A tryptophan on a helix near the start of the target chain marks one side of this binding site, which runs across several helices and their loops. The target is a Fic family protein from Eubacteriales, possibly a single domain of it, and the binder is a 63-residue miniprotein that meets it with two helices.

Target sequence: MVTTLMEKLFKWMNEVKDKINPLILSSIFHYEFVFIHPFSDGNGRTARLWQTALLSNWKPLFKYIPIESIIRSNQEKYYNVIQKYNLVGNSNKFIEFMLEVILDAVKEMVRTTQETTQEKILNLIRDNTSITQKEMANILGMTRDGISYNIRILREKGILEIIGSTKNGEWKIYDKI

Starting binder: MTEDERNEIAIIFYAKILARILMLMNGIPLDNEEAFQRLAEEMTAQFRIASESERKFRKKDLQ

Structure prediction before any mutation:
Amino acid sequence: MVTTLMEKLFKWMNEVKDKINPLILSSIFHYEFVFIHPFSDGNGRTARLWQTALLSNWKPLFKYIPIESIIRSNQEKYYNVIQKYNLVGNSNKFIEFMLEVILDAVKEMVRTTQETTQEKILNLIRDNTSITQKEMANILGMTRDGISYNIRILREKGILEIIGSTKNGEWKIYDKI
Amino acid sequence: MTEDERNEIAIIFYAKILARILMLMNGIPLDNEEAFQRLAEEMTAQFRIASESERKFRKKDLQ
């Protein structure tokens, strides 16, 4: 019975993989794998590794999102939503949990990357108040568009401004809220 | 409220979460309402496909 159920799960996955987003596919697969319970132990860990592998094959950024660690930090809710499926017979609560966890992880990754980049930009300006965005991009190994985006955020926050002409201006850093 | 109505509400909610994930991954500002609406509608359609296919998969196992 378990072997037959696992064959059906893989058949289902192959039938839908070109029709639905991998975030949906991998979350349903994760849940169904845990429900079928093909191994004596390690089913949760194996399901989480499969989900990470499916997502990483689709978008490499998922190699750097620590889904296993985030689930471990939410362990009680994770097991609770799995247990509720056994009672009500659908995966909706599990899918909601997984998507919310992934959303929070992606938000944190984007925020941390922007904050680190912004700190590096401010340090370059402190060292040279006449530094150009082209020079920043070269030093930091970033595109000029990436530098411009982060400078726009810093100016919108009131932290940074340019004083004088666009050709000969200087940067000024403010400590503002 | 029927189970079908609960599932439809859940699908719409999941699709909105997924749209936000996709916007963040592609560098699209979250306040871009047009992009959000377009992505949410597409993800709703995909969730309906997945939910129906999963129900058919589970129904076969009960027979």
């Amino acid at each position: 019975m378990v072997t037959t159920l696992m064959e059906k799960l893989f058949k289902w996955m192959n039938e839908v993989k070109d029709k639905i987003n991998p975030l949906i596919l991998s979350s349903i697969f994760h849940y169904e794998f845990v429900f079928i319970h093909p191994f004596s132990d390690g089913n949760g860990r194996t399901a989480r590794l499969w989900q990470t592998a499916l997502l990483s094959n689709w978008k490499p950024l998922f190699k750097y999102i620590p889904i296993e660690s985030i689930i471990r930090s939410n362990q009680e809710k994770y097991y609770n939503v799995i247990q509720k499926y056994n009672l009500v017979g659908n995966s909706n609560k599990f899918i909601e949990f997984m998507l919310e966890v992934i959303l929070d992880a992606v938000k944190e990754m984007v925020r941390t990357t922007q904050e680190t980049t912004q700190e590096k930009i401010l340090n370059l300006i402190r060292d040279n108040t006449s530094i150009t965005q082209k020079e920043m991009a070269n030093i930091l190994g970033m595109t000029r568009d990436g530098i411009s985006y982060n400078i726009r955020i810093l100016r919108e926050k009131g932290i940074l401004e340019i004083i004088g002409s666009t050709k000969n201006g200087e940067w000024k850093i403010y400590d503002k809220i | 409220m029927t189970e079908d109505e609960r599932n439809e509400i859940a699908i719409i909610f999941y699709a909105k979460i997924l749209a936000r994930i996709l916007m963040l991954m592609n560098g699209i500002p979250l306040d871009n309402e047009e992009a959000f609406q377009r992505l949410a509608e597409e993800m709703t359609a995909q969730f309906r496909i997945a939910s129906e296919s999963e129900r058919k998969f589970r129904k076969k196992d009960l027979q």

Every structure and outcome here is computed by modelling, and none is measured in an assay. Each design makes one mutation in the current lead, the best binder so far, and is compared with it.

Could D61N, near the end of the binder's second helix, strengthen binding?

Prediction: Yes, it likely does. D61 forms a salt bridge with target K8 and touches target L5. The neutral N61 hydrogen-bonds to K8 and rests against it, while binder F57 gains target W12 and binder L62 gains target L5 and F35. Better packing around this helix end may outweigh the lost charge pair. D61N enters the current lead.

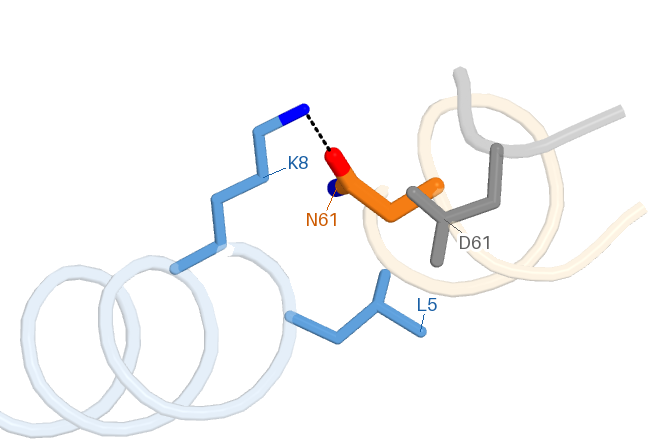
D61N beside target L5 and K8, with the old side chain gray, the new one orange and target residues blue. Dashes in these pictures mark polar contacts in a single prediction; the text follows the consensus of the predictions, so the two can differ.

Briefly: what does A10M, in the first helix, do to binding?

Prediction: It impairs it. A10 only grazes target N92, whereas the longer methionine reaches target K93. Laying a flexible, nonpolar chain against this polar patch may cost more than it returns. Alanine stays.

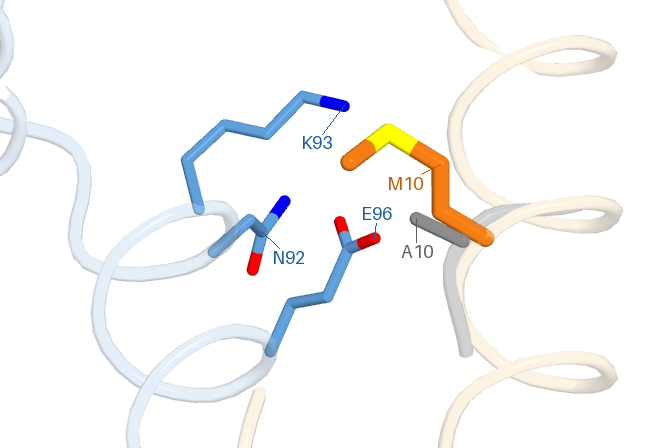
A10M with target N92, K93 and E96.

In which direction does S53E, in the second helix, push binding?

Prediction: Downward. S53 hydrogen-bonds to target W12. E53 bonds to W12 through a backbone hydrogen bond, lies against W12 and V16, and forms a salt bridge with target K19. However, binder Q46 shifts from target I20 to N21, and binder I49 also loses I20. The larger residue may unseat the helix from that loop, so serine is kept.

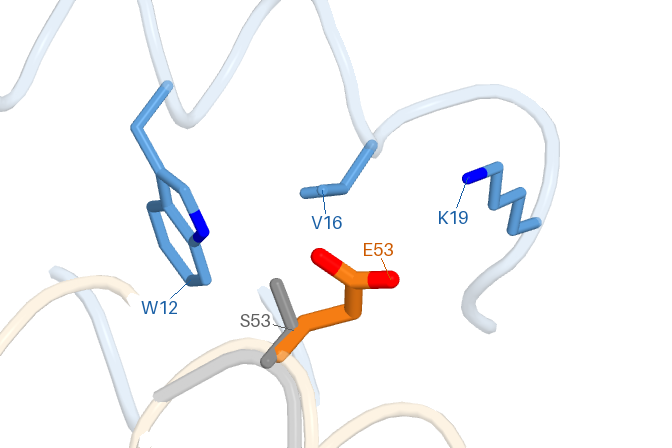
S53E with target W12, V16 and K19.

Could R20K, in the first helix, raise affinity?

Prediction: No, binding likely stays level. Arginine and lysine both just brush target L103, so exchanging one long, positive side chain for another changes little. The current lead keeps R20.

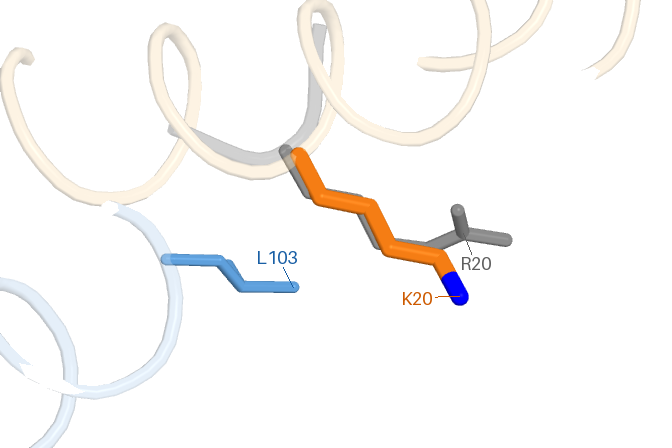
R20K with target L103.

Briefly: how does E54F, in the second helix, affect binding?

Prediction: It weakens it. E54 touches target I28 and E32 and hydrogen-bonds to target S91, although its charge sits close to the like charge of E32. Phenylalanine removes that repulsion and adds target W12, and binder L18 gains target L99. But the S91 bond goes, and binder Q46 leaves target I20. The polar link and the smaller size seem to be worth the awkward charge, and E54 remains.

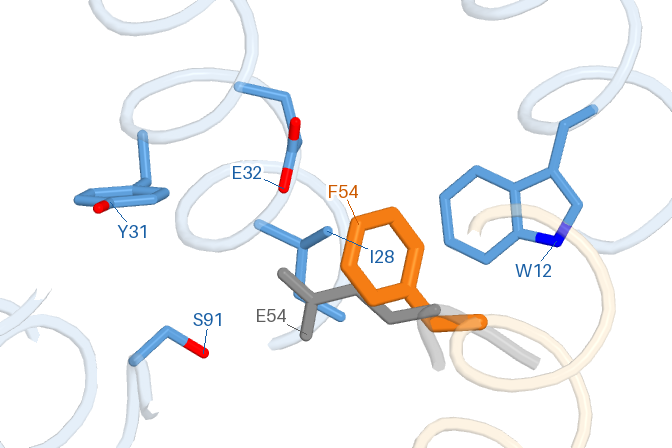
E54F with target W12, I28, Y31, E32 and S91.

Which way does F47L, in the second helix, move binding?

Prediction: Down. F47 spans the nonpolar side chains of target I24, I95 and L99, while leucine reaches only I24. Binder L18 picks up L99, but that apparently does not replace what the ring supplies. The mutation is dropped.

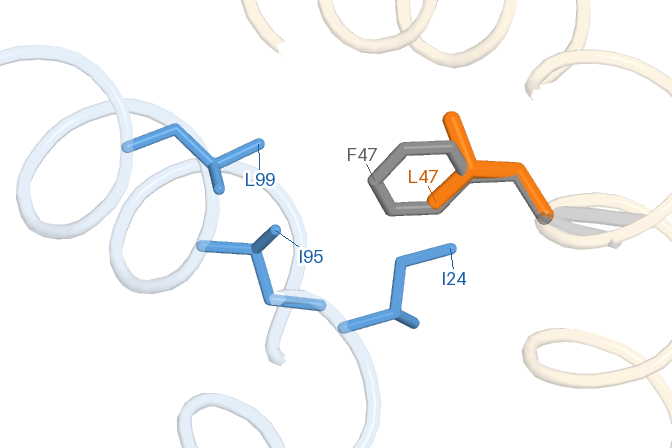
F47L with target I24, I95 and L99.

Could L18F, in the first helix, tighten binding?

Prediction: No, it likely reduces binding sharply. L18 fits against target N21, L23 and I24, and phenylalanine keeps only L23 and I24. The second helix suffers too: binder M43 loses target N21, and binder Q46 and I49 lose target I20. The rigid ring may be too bulky here, prying the binder off that loop. Leucine stays.

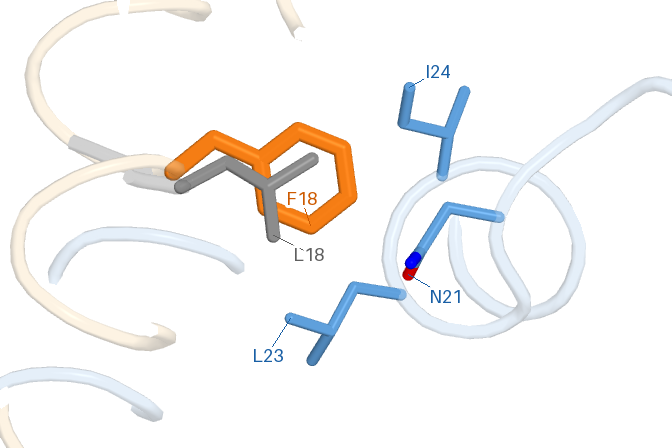
L18F with target N21, L23 and I24.

Briefly: what does R20H do to binding?

Prediction: It has no clear effect. Histidine, like arginine, makes only glancing contact with target L103. It is shorter and mostly neutral, which suggests that neither length nor positive charge matters much at this position. R20 is retained.

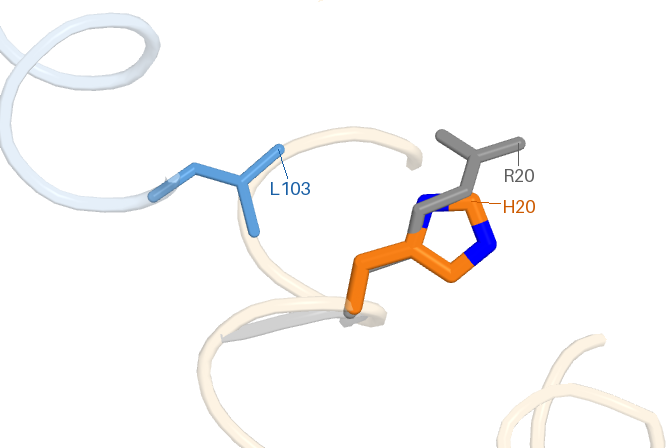
R20H with target L103.

In which direction does Q46H, in the second helix, push binding?

Prediction: Strongly upward. Q46 leans on target I20 and hydrogen-bonds to the backbone of target N21. H46 keeps both interactions and also nestles against N21. A flat ring with less freedom than glutamine may cover this loop better while still serving its backbone, though the contact change is modest for so large a gain. Q46H joins D61N in the current lead.

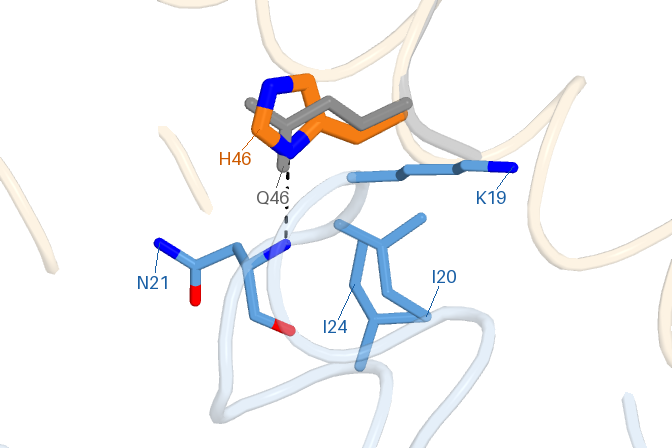
Q46H with target K19, I20, N21 and I24.

Could L18M improve affinity?

Prediction: No, it likely lowers it. Methionine keeps leucine's contacts with target N21, L23 and I24 and extends to L99. Farther away, binder R58 loses its hydrogen bond and packing with target Y85. As with phenylalanine, a different shape at position 18 seems to disturb how the second helix sits. L18 is kept.

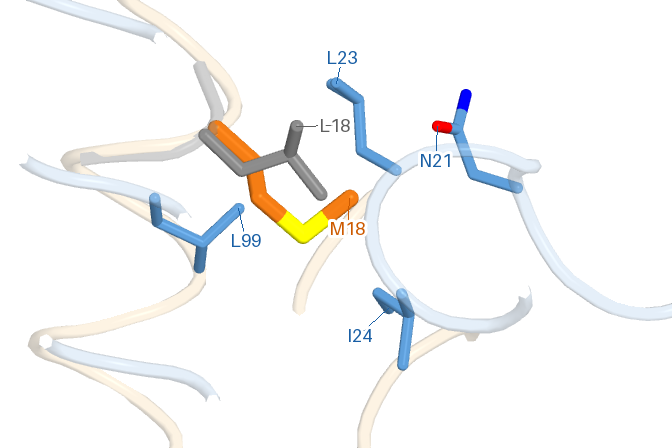
L18M with target N21, L23, I24 and L99.

Briefly: how does F47Y affect binding?

Prediction: It impairs it severely. Tyrosine still meets target I24 and I95 and adds a hydrogen bond to target N92, but it gives up L99, and binder R58 loses its hold on target Y85. Making room for a hydroxyl in this largely nonpolar spot may displace the helix. The current lead is unchanged.

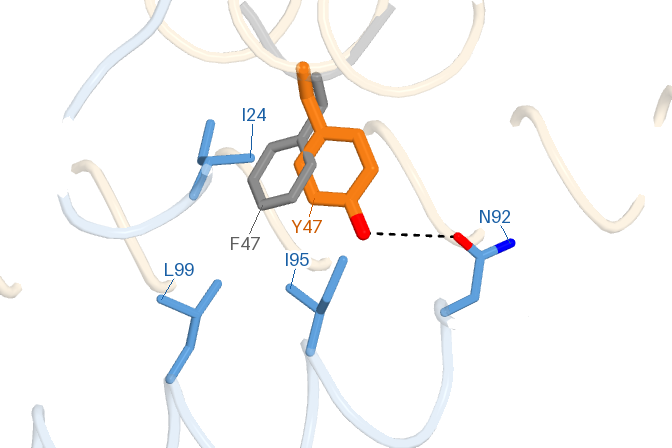
F47Y with target I24, N92, I95 and L99.

Which way does F47G move binding?

Prediction: Upward. Glycine gives up the ring's contacts with target I95 and L99 and scarcely reaches I24, but the first helix responds. Binder Y14 gains target I24, though it loses its hydrogen bond to the backbone of target N92. Binder A10 settles against N92, and binder I17 reaches target E100.

Removing the side chain may let the first helix seat more closely. On that reading, leucine sacrifices contacts without freeing enough room, and tyrosine crowds the space further. F47G joins D61N and Q46H in the current lead.

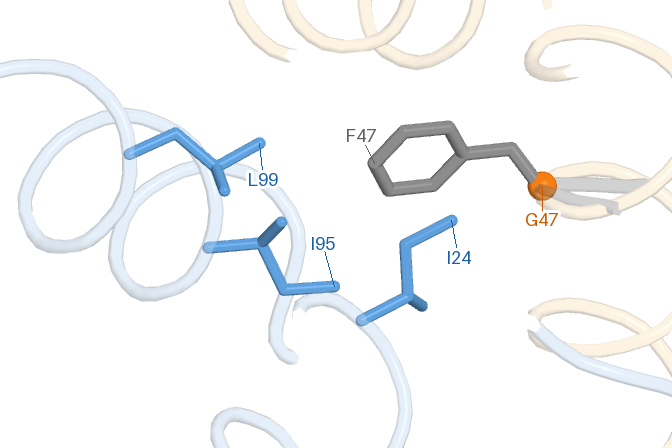
F47G with target I24, I95 and L99.

Could F13L, in the first helix, strengthen binding?

Prediction: No, binding likely holds steady. F13 lies against target E96, while leucine has no lasting contact with the target. An aromatic ring beside a charged side chain apparently contributes little here. F13 stays.

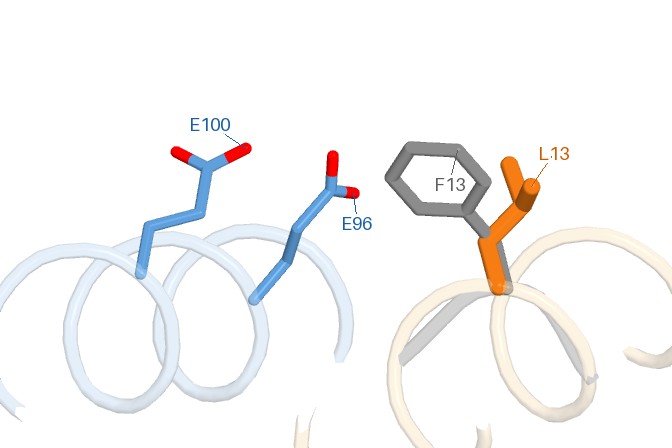
F13L with target E96 and E100.

Briefly: what does E3K, at the start of the first helix, do to binding?

Prediction: Little or nothing. Neither glutamate nor lysine makes a persistent contact with the target, which probably explains why even a charge reversal goes unnoticed. E3 is retained.

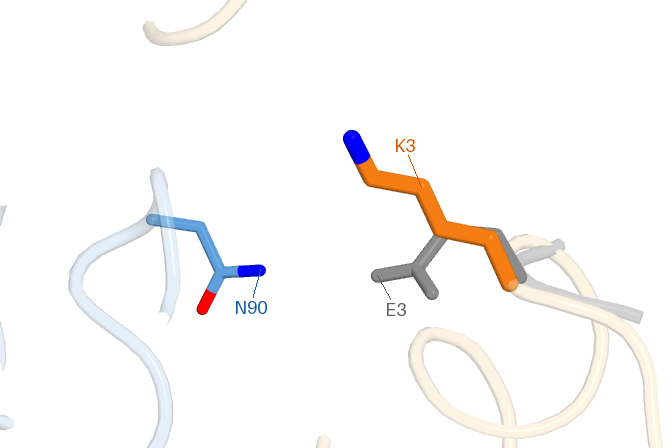
E3K with target N90.

In which direction does M25Y, at the far end of the first helix, push binding?

Prediction: Neither way; it stays about level. M25 lies across target W58, K59, L61 and F62. Tyrosine keeps K59 and L61 but loses the aromatic pair, suggesting that this patch need not be fully covered. The current lead keeps methionine.

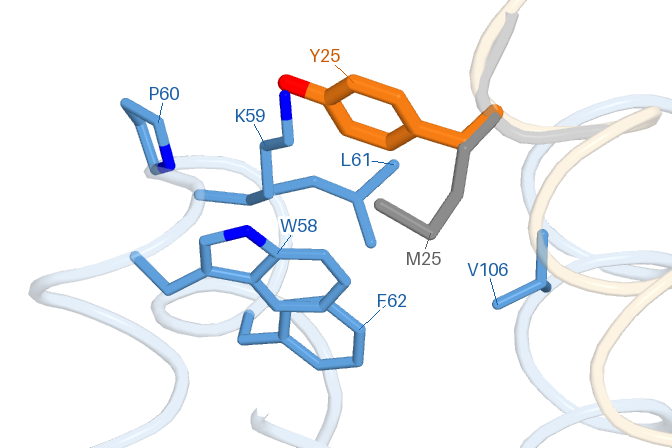
M25Y with target W58, K59, P60, L61, F62 and V106.

Could Y14Q, in the first helix, raise affinity?

Prediction: No, it likely leaves affinity much as it is. Y14 spreads over target I24, N92, I95, E96 and L99. Glutamine keeps its packing against I95 and hydrogen-bonds to both the backbone and side chain of N92. Those polar bonds may offset the lost surface. Y14 remains.

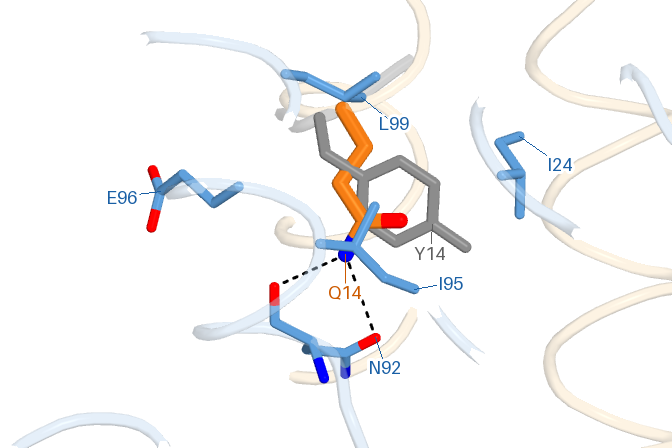
Y14Q with target I24, N92, I95, E96 and L99.

Briefly: how does M25Q affect binding?

Prediction: It makes no clear difference. Glutamine holds on to target L61 and F62 but lets go of W58 and K59. A polar side chain of roughly methionine's length seems acceptable, perhaps because this edge of the interface stays partly exposed to water. The mutation is not carried forward.

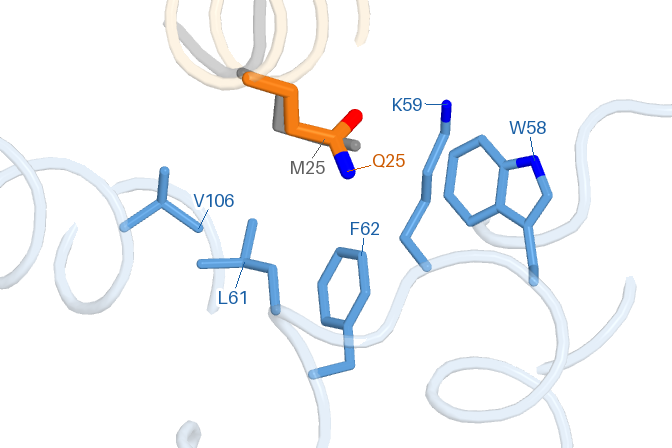
M25Q with target W58, K59, L61, F62 and V106.

Which way does M25L move binding?

Prediction: It stays put. Leucine preserves methionine's contacts with target W58, K59, L61 and F62 and adds V106. The extra contact brings no evident gain, again suggesting a tolerant position. M25 stays.

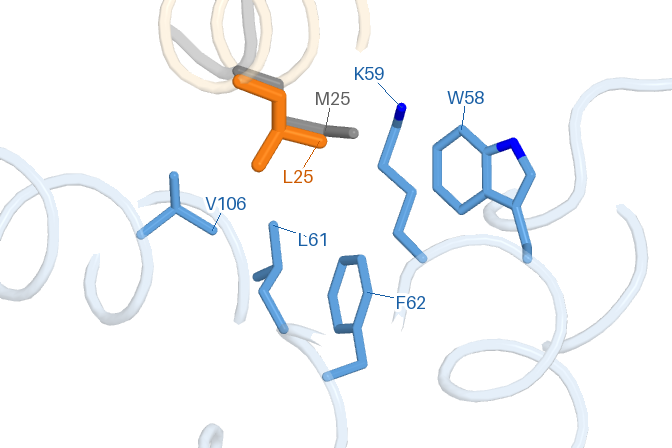
M25L with target W58, K59, L61, F62 and V106.

The best design overall carries Q46H, F47G and D61N. It is predicted to bind far better than the starting binder, and its interface is modelled with confidence.

Final binder: MTEDERNEIAIIFYAKILARILMLMNGIPLDNEEAFQRLAEEMTAHGRIASESERKFRKKNLQ

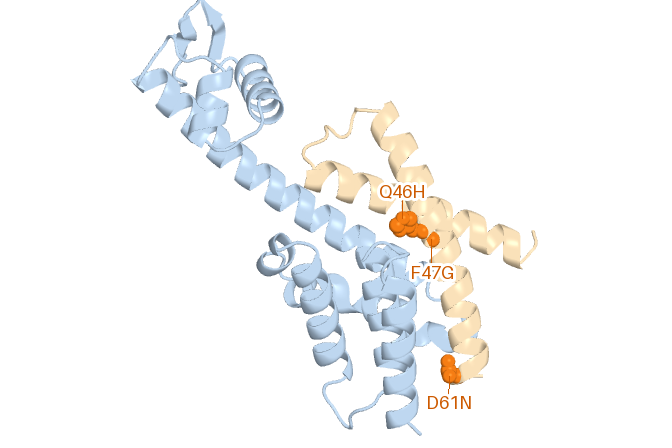
The final complex, with the target pale blue, the binder pale orange and side chains that differ from the start as orange spheres.

What, then, does this target want from a binder? The predictions favor nonpolar side chains along the first helix, with binder L18 against target N21, L23, I24 and L99, and binder I17 and I21 covering target L99 and L103. Leucine is preferred to phenylalanine or methionine at 18, and alanine to methionine at 10. Position 14 accepts either tyrosine's packing or glutamine's hydrogen bonds, and positions 3, 13, 20 and 25 tolerate the substitutions tried.

On the second helix, the predictions favor histidine at 46 against the target's I20 and N21 loop, and glycine at 47, where phenylalanine comes next and leucine and especially tyrosine are best avoided. They favor a small serine at 53 for target W12, a glutamate at 54 that can bond to target S91, and a neutral asparagine at 61 beside target K8. Binder F57 and R58, which are never varied, complete the modelled interface at target W12 and at target E32 and Y85.

Above all, the predictions argue against substitutions that pull the second helix away from target I20 or Y85, even when they offer a new salt bridge, hydrogen bond or nonpolar contact of their own.